# Antibody variants against an Actinomycetes acyl carrier protein

Target, acyl carrier protein from Actinomycetes: MTPQKARELAALSLEMVAPNIDTARVGWDADLREDLGLDSLDFLSFVEGLSDESGLRIEEDDYPELFTLNGCVAYLTRQA

Starting Fv, numbered sequentially along each chain: VH: QVQLQESGPGLVAPSQSLSITCTVSGFSLTSYGVNWVRQPPGKGLEWLGMILSGGNTNYNSALKSRLSISKDNSKSQVFLKMNSLHTDDTARYYCARGLDSALAYWGQGTTLTVSS VL: DIVLTQSPASLSASVGETVTITCRASGNIIKFLAWYQQKQGKSPQLLVYSASNLADGVPSRFSGSGSGTQYSLKINSLQPEDFGSYYCQHSWSLPRTFGGGTKLEIK

Co-folded model of the target and the binder:
Amino acid sequence: MTPQKARELAALSLEMVAPNIDTARVGWDADLREDLGLDSLDFLSFVEGLSDESGLRIEEDDYPELFTLNGCVAYLTRQA
Amino acid sequence: QVQLQESGPGLVAPSQSLSITCTVSGFSLTSYGVNWVRQPPGKGLEWLGMILSGGNTNYNSALKSRLSISKDNSKSQVFLKMNSLHTDDTARYYCARGLDSALAYWGQGTTLTVSS
Amino acid sequence: DIVLTQSPASLSASVGETVTITCRASGNIIKFLAWYQQKQGKSPQLLVYSASNLADGVPSRFSGSGSGTQYSLKINSLQPEDFGSYYCQHSWSLPRTFGGGTKLEIK
């Protein structure tokens, strides 16, 4: 998908699990868990949301790229 | 370049309070969290707690009643405070920054000795 | 709290040997596991994150593996600089916890 659509999807997916985080003000290289405070279940729900909205099967080995919003954009943009 | 450096009092008497400062450079505390870890002499590592970019804190449950983590974003400093010190609190204290759900950047640590 | 049990607690091996250190979690941690090396008097250094990803600058003779509750660190072709202590750590839940450590001595 395009980088623009990937950013919209990543932001939407984060907002669905953490509605108190303002994606317009958050650092997109900040770690969702280490810096922004998502717990493990929030992170898994975020990944599930990315998978559902993108149609991609996301494996556990993919998770390290998905710890940041910019990593998510790179991951989604790379996928056909 | 990411750097963290701890400074503290070195020697403190029992029942007193500890204050250790972590000074950071190469990143902003408004964007990144910081963790505290300690290591008693000859023993393993113990996670103490963290402060998130937004200022929220999480603590080791066994120590929570005695710990407080705060920061000053403008001074690039994170503070660890611990009350009611025991000799068992003698350890090397580290601050560390997480990356990829791991502690990628560590300070050199500072030694605290709790002794009469 | 998730408890991490490392084994062995200590290990002696010769240069050139291959060693494996294990870390068992008391619950499923979904590969949210890191490995650290600590040399005497020094800060810990990250070796592996997310169970199997090498940190920048870590020699390829180190490898991590595992899933669920069972994780391993393997060191191929052991070098003199590899002696020290090794710790696993999970980041699945709070509190974050470390394993008890493995001291690796080179014969």

All structures and binding effects were predicted by a model, and none was measured.

## Heavy-chain G33H and light-chain I30H

Changing G to H at heavy-chain position 33 and I to H at light-chain position 30 was predicted to be damaging. In the starting reference, the glycine backbone hydrogen-bonded to target D35, and the isoleucine lay against target E60. The variant could not be placed reliably, and neither change could be singled out.

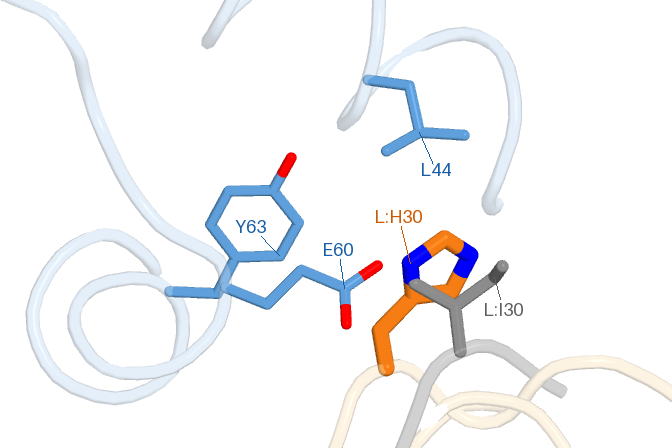
Light-chain I30H near target L44, E60 and Y63, with the old side chain gray, the new one orange and target residues blue. Throughout, dashed lines are the polar contacts of just the one model drawn; a bond that most other predictions lack is treated as absent in the text.

## Heavy-chain D100Y and light-chain W92S

With D to Y at heavy-chain position 100 and W to S at light-chain position 92, binding was less likely, by the model. D100 had made a backbone hydrogen bond to target D31. W92 had covered target S40 and L44, with backbone bonds to R33 and S40. Losing that ring may have mattered, but the pose was uncertain and the changes were not separated.

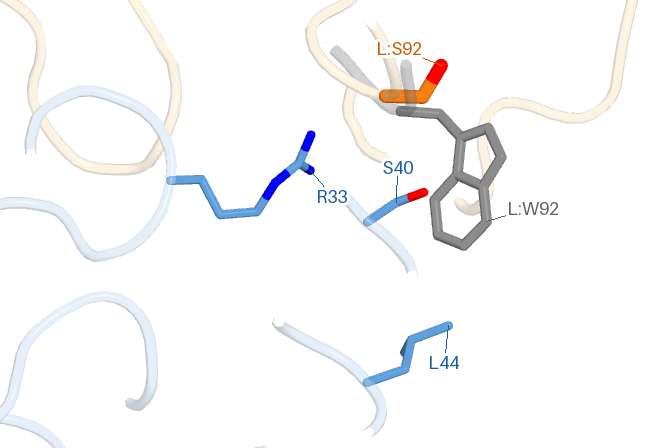
Light-chain W92S with target R33, S40 and L44.

## Heavy-chain S31G and S53R

Combining S to G at heavy-chain position 31 with S to R at position 53 was predicted to be damaging. S31 had only grazed target A30 and D35, whereas S53 had hydrogen-bonded to the D35 backbone. Arginine may have been too long there, although the paired changes and unsettled pose left this open.

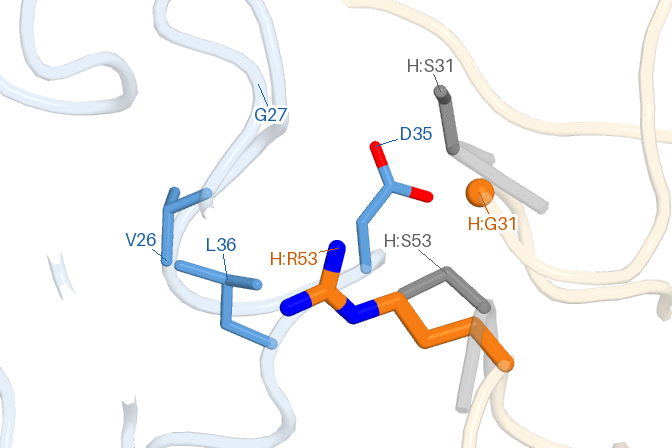
Heavy-chain S53R and S31G with target V26, G27, D35 and L36.

## Light-chain S91Y

S to Y at light-chain position 91, in CDR-L3, made the variant less likely to bind, by the model. The serine had formed a backbone hydrogen bond to target R33. No dependable pose emerged, perhaps because the ring crowded that arginine.

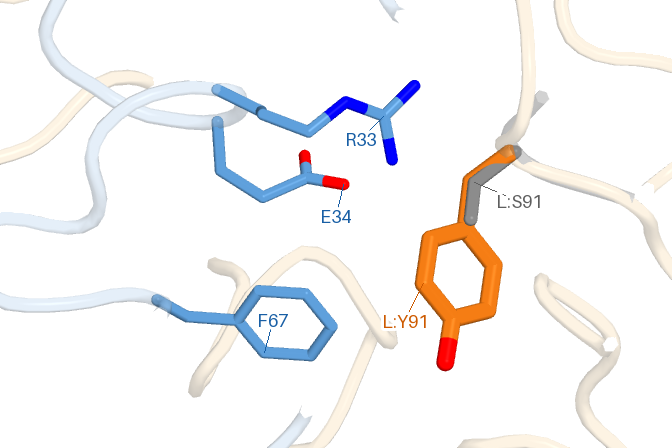
Light-chain S91Y laid onto the reference pose, with target R33, E34 and F67.

## Heavy-chain D100N

D to N at heavy-chain position 100, in CDR-H3, was predicted to be advantageous. Asparagine kept the backbone bond to target D31 and added contact with F67. Removing a negative charge beside D31 plausibly eased repulsion while preserving size. This variant became the reference.

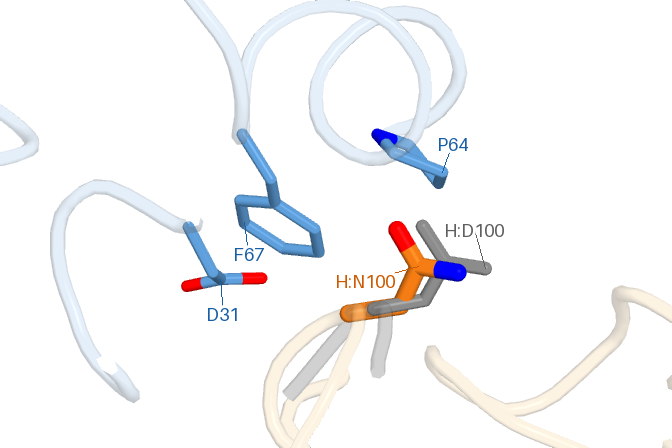
Heavy-chain D100N with target D31, P64 and F67.

## Heavy-chain S101L

The model judged S to L at heavy-chain position 101 strongly damaging. The reference serine rested against target F67. Leucine generally suits an aromatic neighbour, yet this variant had no reliable placement, suggesting a shortage of room.

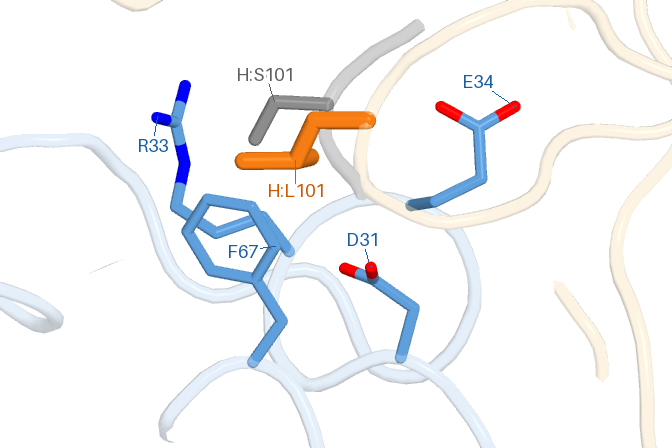
Heavy-chain S101L with target D31, R33, E34 and F67.

## Heavy-chain S101R

After S to R at heavy-chain position 101, binding was far less likely, by the model. The serine's contact with target F67 gave way to an uncertain pose. Since leucine had also fared badly, bulk was a simpler explanation than charge.

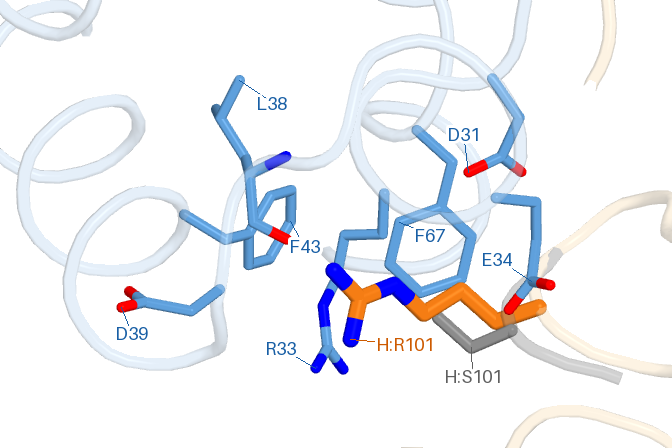
Heavy-chain S101R laid onto the reference pose, with target D31, R33, E34 and F67 among the residues drawn.

## Heavy-chain L99T

L to T at heavy-chain position 99 was predicted to be damaging. Both residues only brushed target D31 and E34, and heavy-chain Y32 gained contact with target A30. These contacts did not explain the loss.

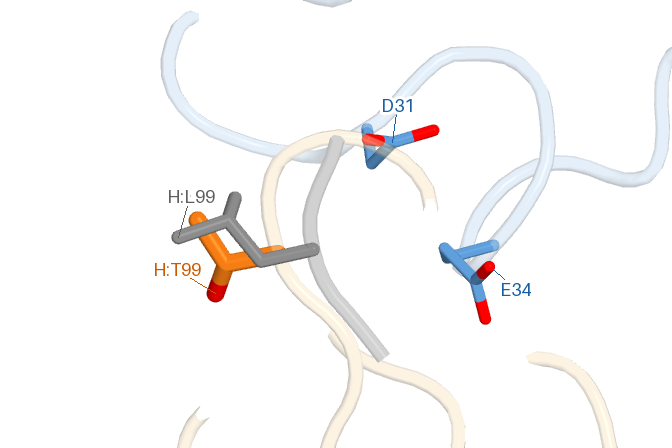
Heavy-chain L99T with target D31 and E34.

## Heavy-chain N100I

A variant carrying N to I at heavy-chain position 100 was much less likely to bind, by the model. Asparagine had contacted target D31 and F67, while the isoleucine variant could not be positioned with confidence. A branched, nonpolar side chain may have fitted poorly beside acidic D31.

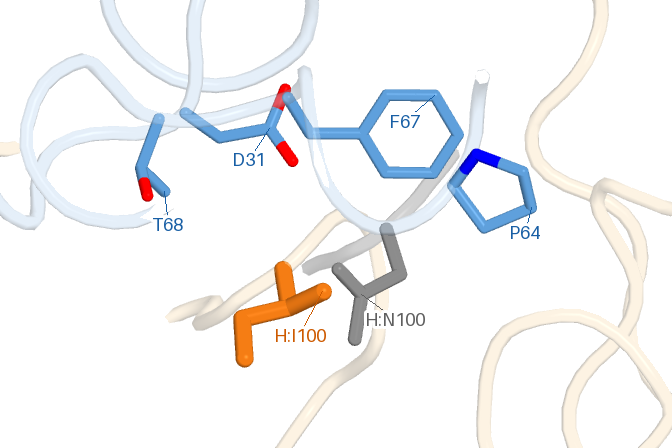
Heavy-chain N100I with target D31, P64, F67 and T68.

## Heavy-chain M50H and light-chain F32G

Together, M to H at heavy-chain position 50 and F to G at light-chain position 32 were predicted to be severely damaging. M50 had lain against target E34, and F32 against target R33, F43 and F67. The new pose was unresolved. Removing the ring probably left a gap, though either change could have been responsible.

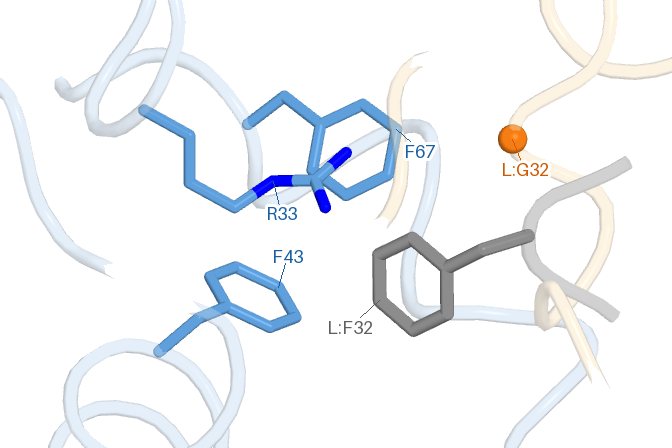
Light-chain F32G with target R33, F43 and F67.

## Heavy-chain N100S

N to S at heavy-chain position 100 was predicted to be tolerated, with about the same result as the reference. Serine preserved the backbone bond to target D31 and the contact with F67, suggesting that a small, neutral, polar residue sufficed. The reference kept asparagine.

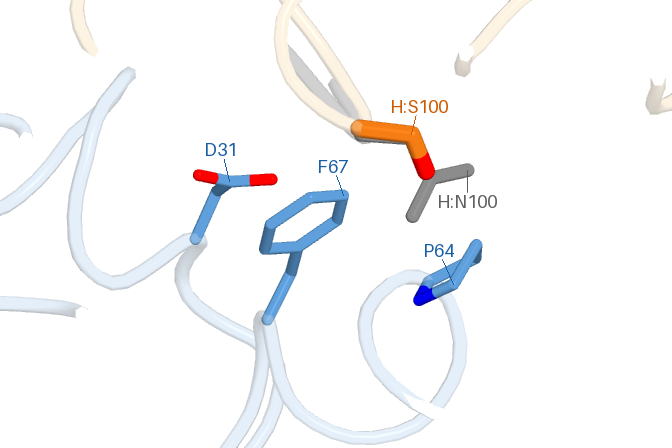
Heavy-chain N100S with target D31, P64 and F67.

## Light-chain F32D

The prediction for F to D at light-chain position 32, in CDR-L1, was strongly damaging. Phenylalanine had fitted against target R33, F43 and F67, and the variant lacked a trustworthy pose. Any attraction between aspartate and R33 apparently could not replace the nonpolar ring.

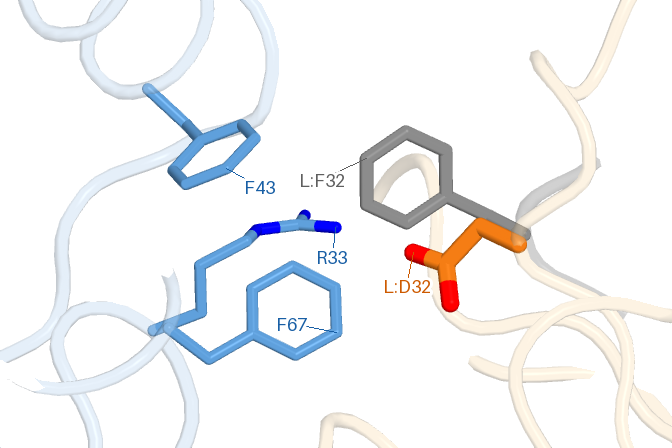
Light-chain F32D laid onto the reference pose, with target R33, F43 and F67.

## Heavy-chain G33N and S101Y

G to N at heavy-chain position 33, paired with S to Y at position 101, made binding far less likely, by the model. G33 had bonded to target D35 and S101 had touched target F67, but the new arrangement was uncertain. Tyrosine matched the earlier pattern of harmful bulk at 101, though its effect was not isolated.

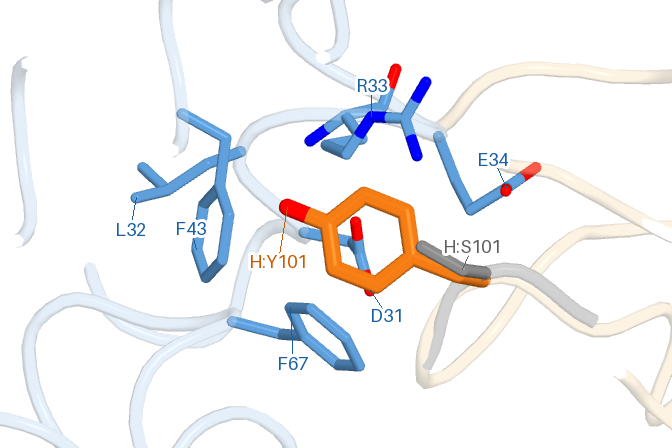
Heavy-chain S101Y laid onto the reference pose, with target D31, R33, F43 and F67 among the residues drawn.

## Heavy-chain Y32H

With Y to H at heavy-chain position 32, in CDR-H1, the variant was more likely to bind, by the model. Tyrosine had simply leaned on target D35, whereas histidine touched and hydrogen-bonded to both D29 and D35. Its ring nitrogens seemed better placed for these carboxylates. The change was carried forward into the reference.

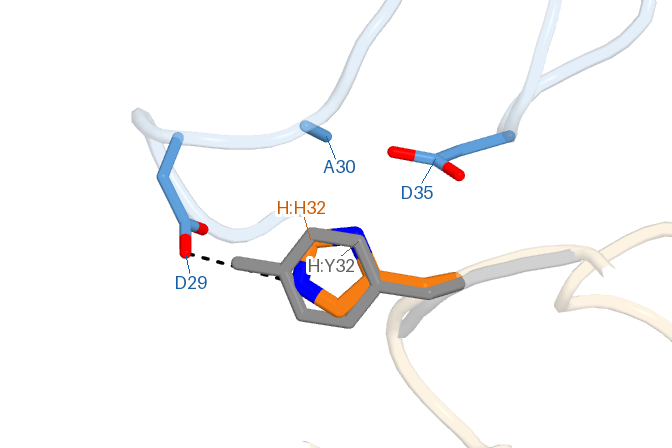
Heavy-chain Y32H with target D29, A30 and D35.

## Light-chain F32Y

F to Y at light-chain position 32 was predicted to be damaging. Tyrosine stayed against target R33 and F67 but lost F43. Light-chain R96 was no longer close to the like-charged target R33, but any relief was evidently insufficient. The added hydroxyl probably suited this aromatic patch poorly.

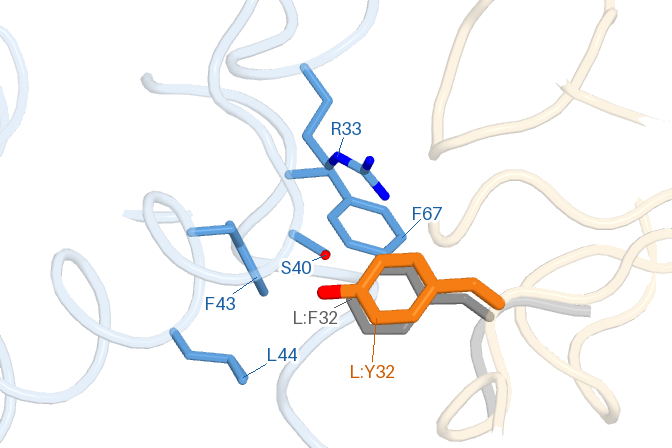
Light-chain F32Y with target R33, S40, F43, L44 and F67.

## Heavy-chain N35F

By the model, N to F at heavy-chain position 35 left the variant less likely to bind. Phenylalanine pressed against target E34, which asparagine had scarcely reached. However, heavy-chain M50 lost E34, and heavy-chain H32 lost target D29. The ring may have disturbed its neighbours without offering the carboxylate a polar partner.

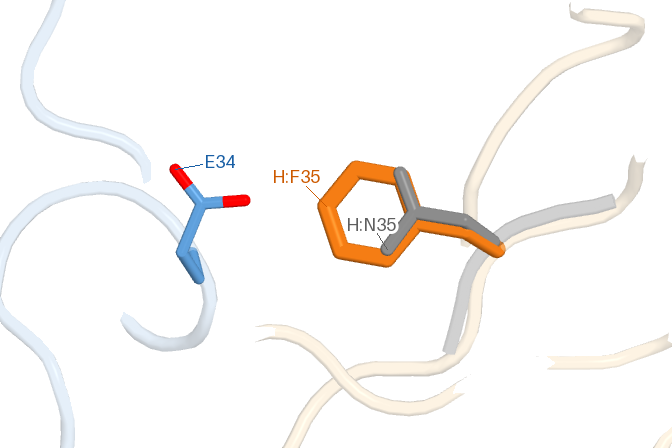
Heavy-chain N35F with target E34.

## Heavy-chain N35K and L52F

N to K at heavy-chain position 35, together with L to F at position 52, was predicted to be advantageous. Where asparagine had hardly met target E34, lysine formed salt bridges with E34 and D35 and hydrogen-bonded to the E34 backbone. In CDR-H2, F52 kept the leucine's contacts with target D35 and G37 and exchanged L36 for E34.

Heavy-chain S101 gained hydrogen bonds to target D31, and light-chain S91 added one to target R33. Heavy-chain H32 lost target D29, and heavy-chain N100 lost its bond to D31. Charge pairing plausibly helped, but neither change was tested alone. Both entered the reference.

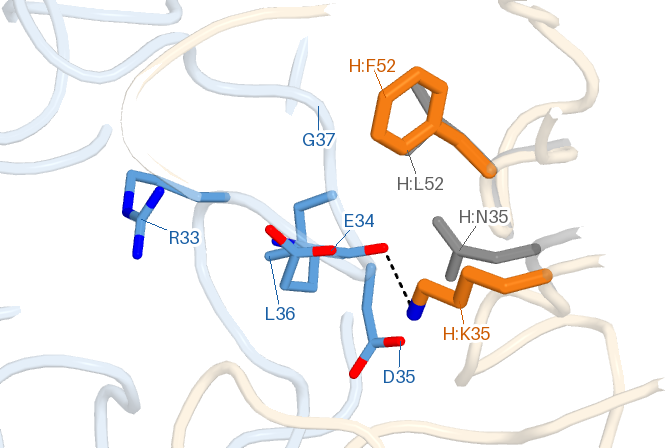
Heavy-chain L52F and N35K with target R33, E34, D35, L36 and G37.

## The resulting design

The best design combined heavy-chain Y32H, N35K, L52F and D100N with the original light chain. It was far more likely to bind than the start, by the model, with moderate confidence in the interface.

Final Fv: VH: QVQLQESGPGLVAPSQSLSITCTVSGFSLTSHGVKWVRQPPGKGLEWLGMIFSGGNTNYNSALKSRLSISKDNSKSQVFLKMNSLHTDDTARYYCARGLNSALAYWGQGTTLTVSS VL: DIVLTQSPASLSASVGETVTITCRASGNIIKFLAWYQQKQGKSPQLLVYSASNLADGVPSRFSGSGSGTQYSLKINSLQPEDFGSYYCQHSWSLPRTFGGGTKLEIK

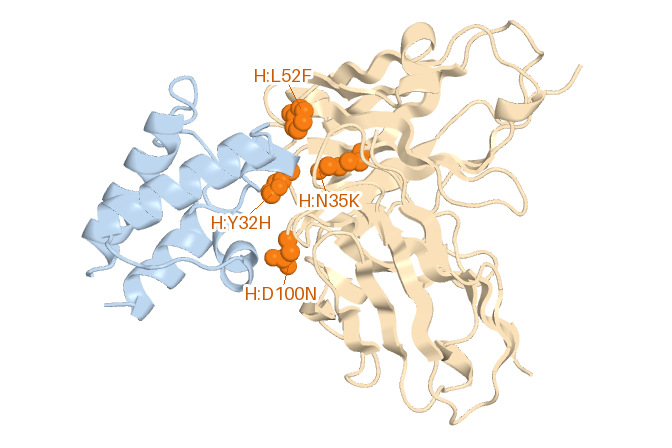
The whole final complex, with the target pale blue, the binder pale orange and the changed side chains as orange spheres.

## What the predictions favored

The heavy chain met the target's acidic D31, E34 and D35. There the predictions favored histidine at heavy-chain 32, lysine at 35 combined with phenylalanine at 52, a small neutral polar residue at 100, and serine at 101. Heavy-chain G33 and S53 hydrogen-bonded to target D35 and were best left alone, although they were changed only in pairs.

On the light chain, the predictions favored phenylalanine at 32, against target R33, F43 and F67, and serine at 91, beside R33. Light-chain W92 covered target S40, L41 and L44, though its value was never isolated. Light-chain K31 and R96 formed untested salt bridges with target D61 and E34, respectively.

The predictions argued against bulk at heavy-chain 101 or light-chain 91, and against aspartate or tyrosine at light-chain 32. On the heavy chain, they also disfavored phenylalanine at 35, threonine at 99, and aspartate or isoleucine at 100.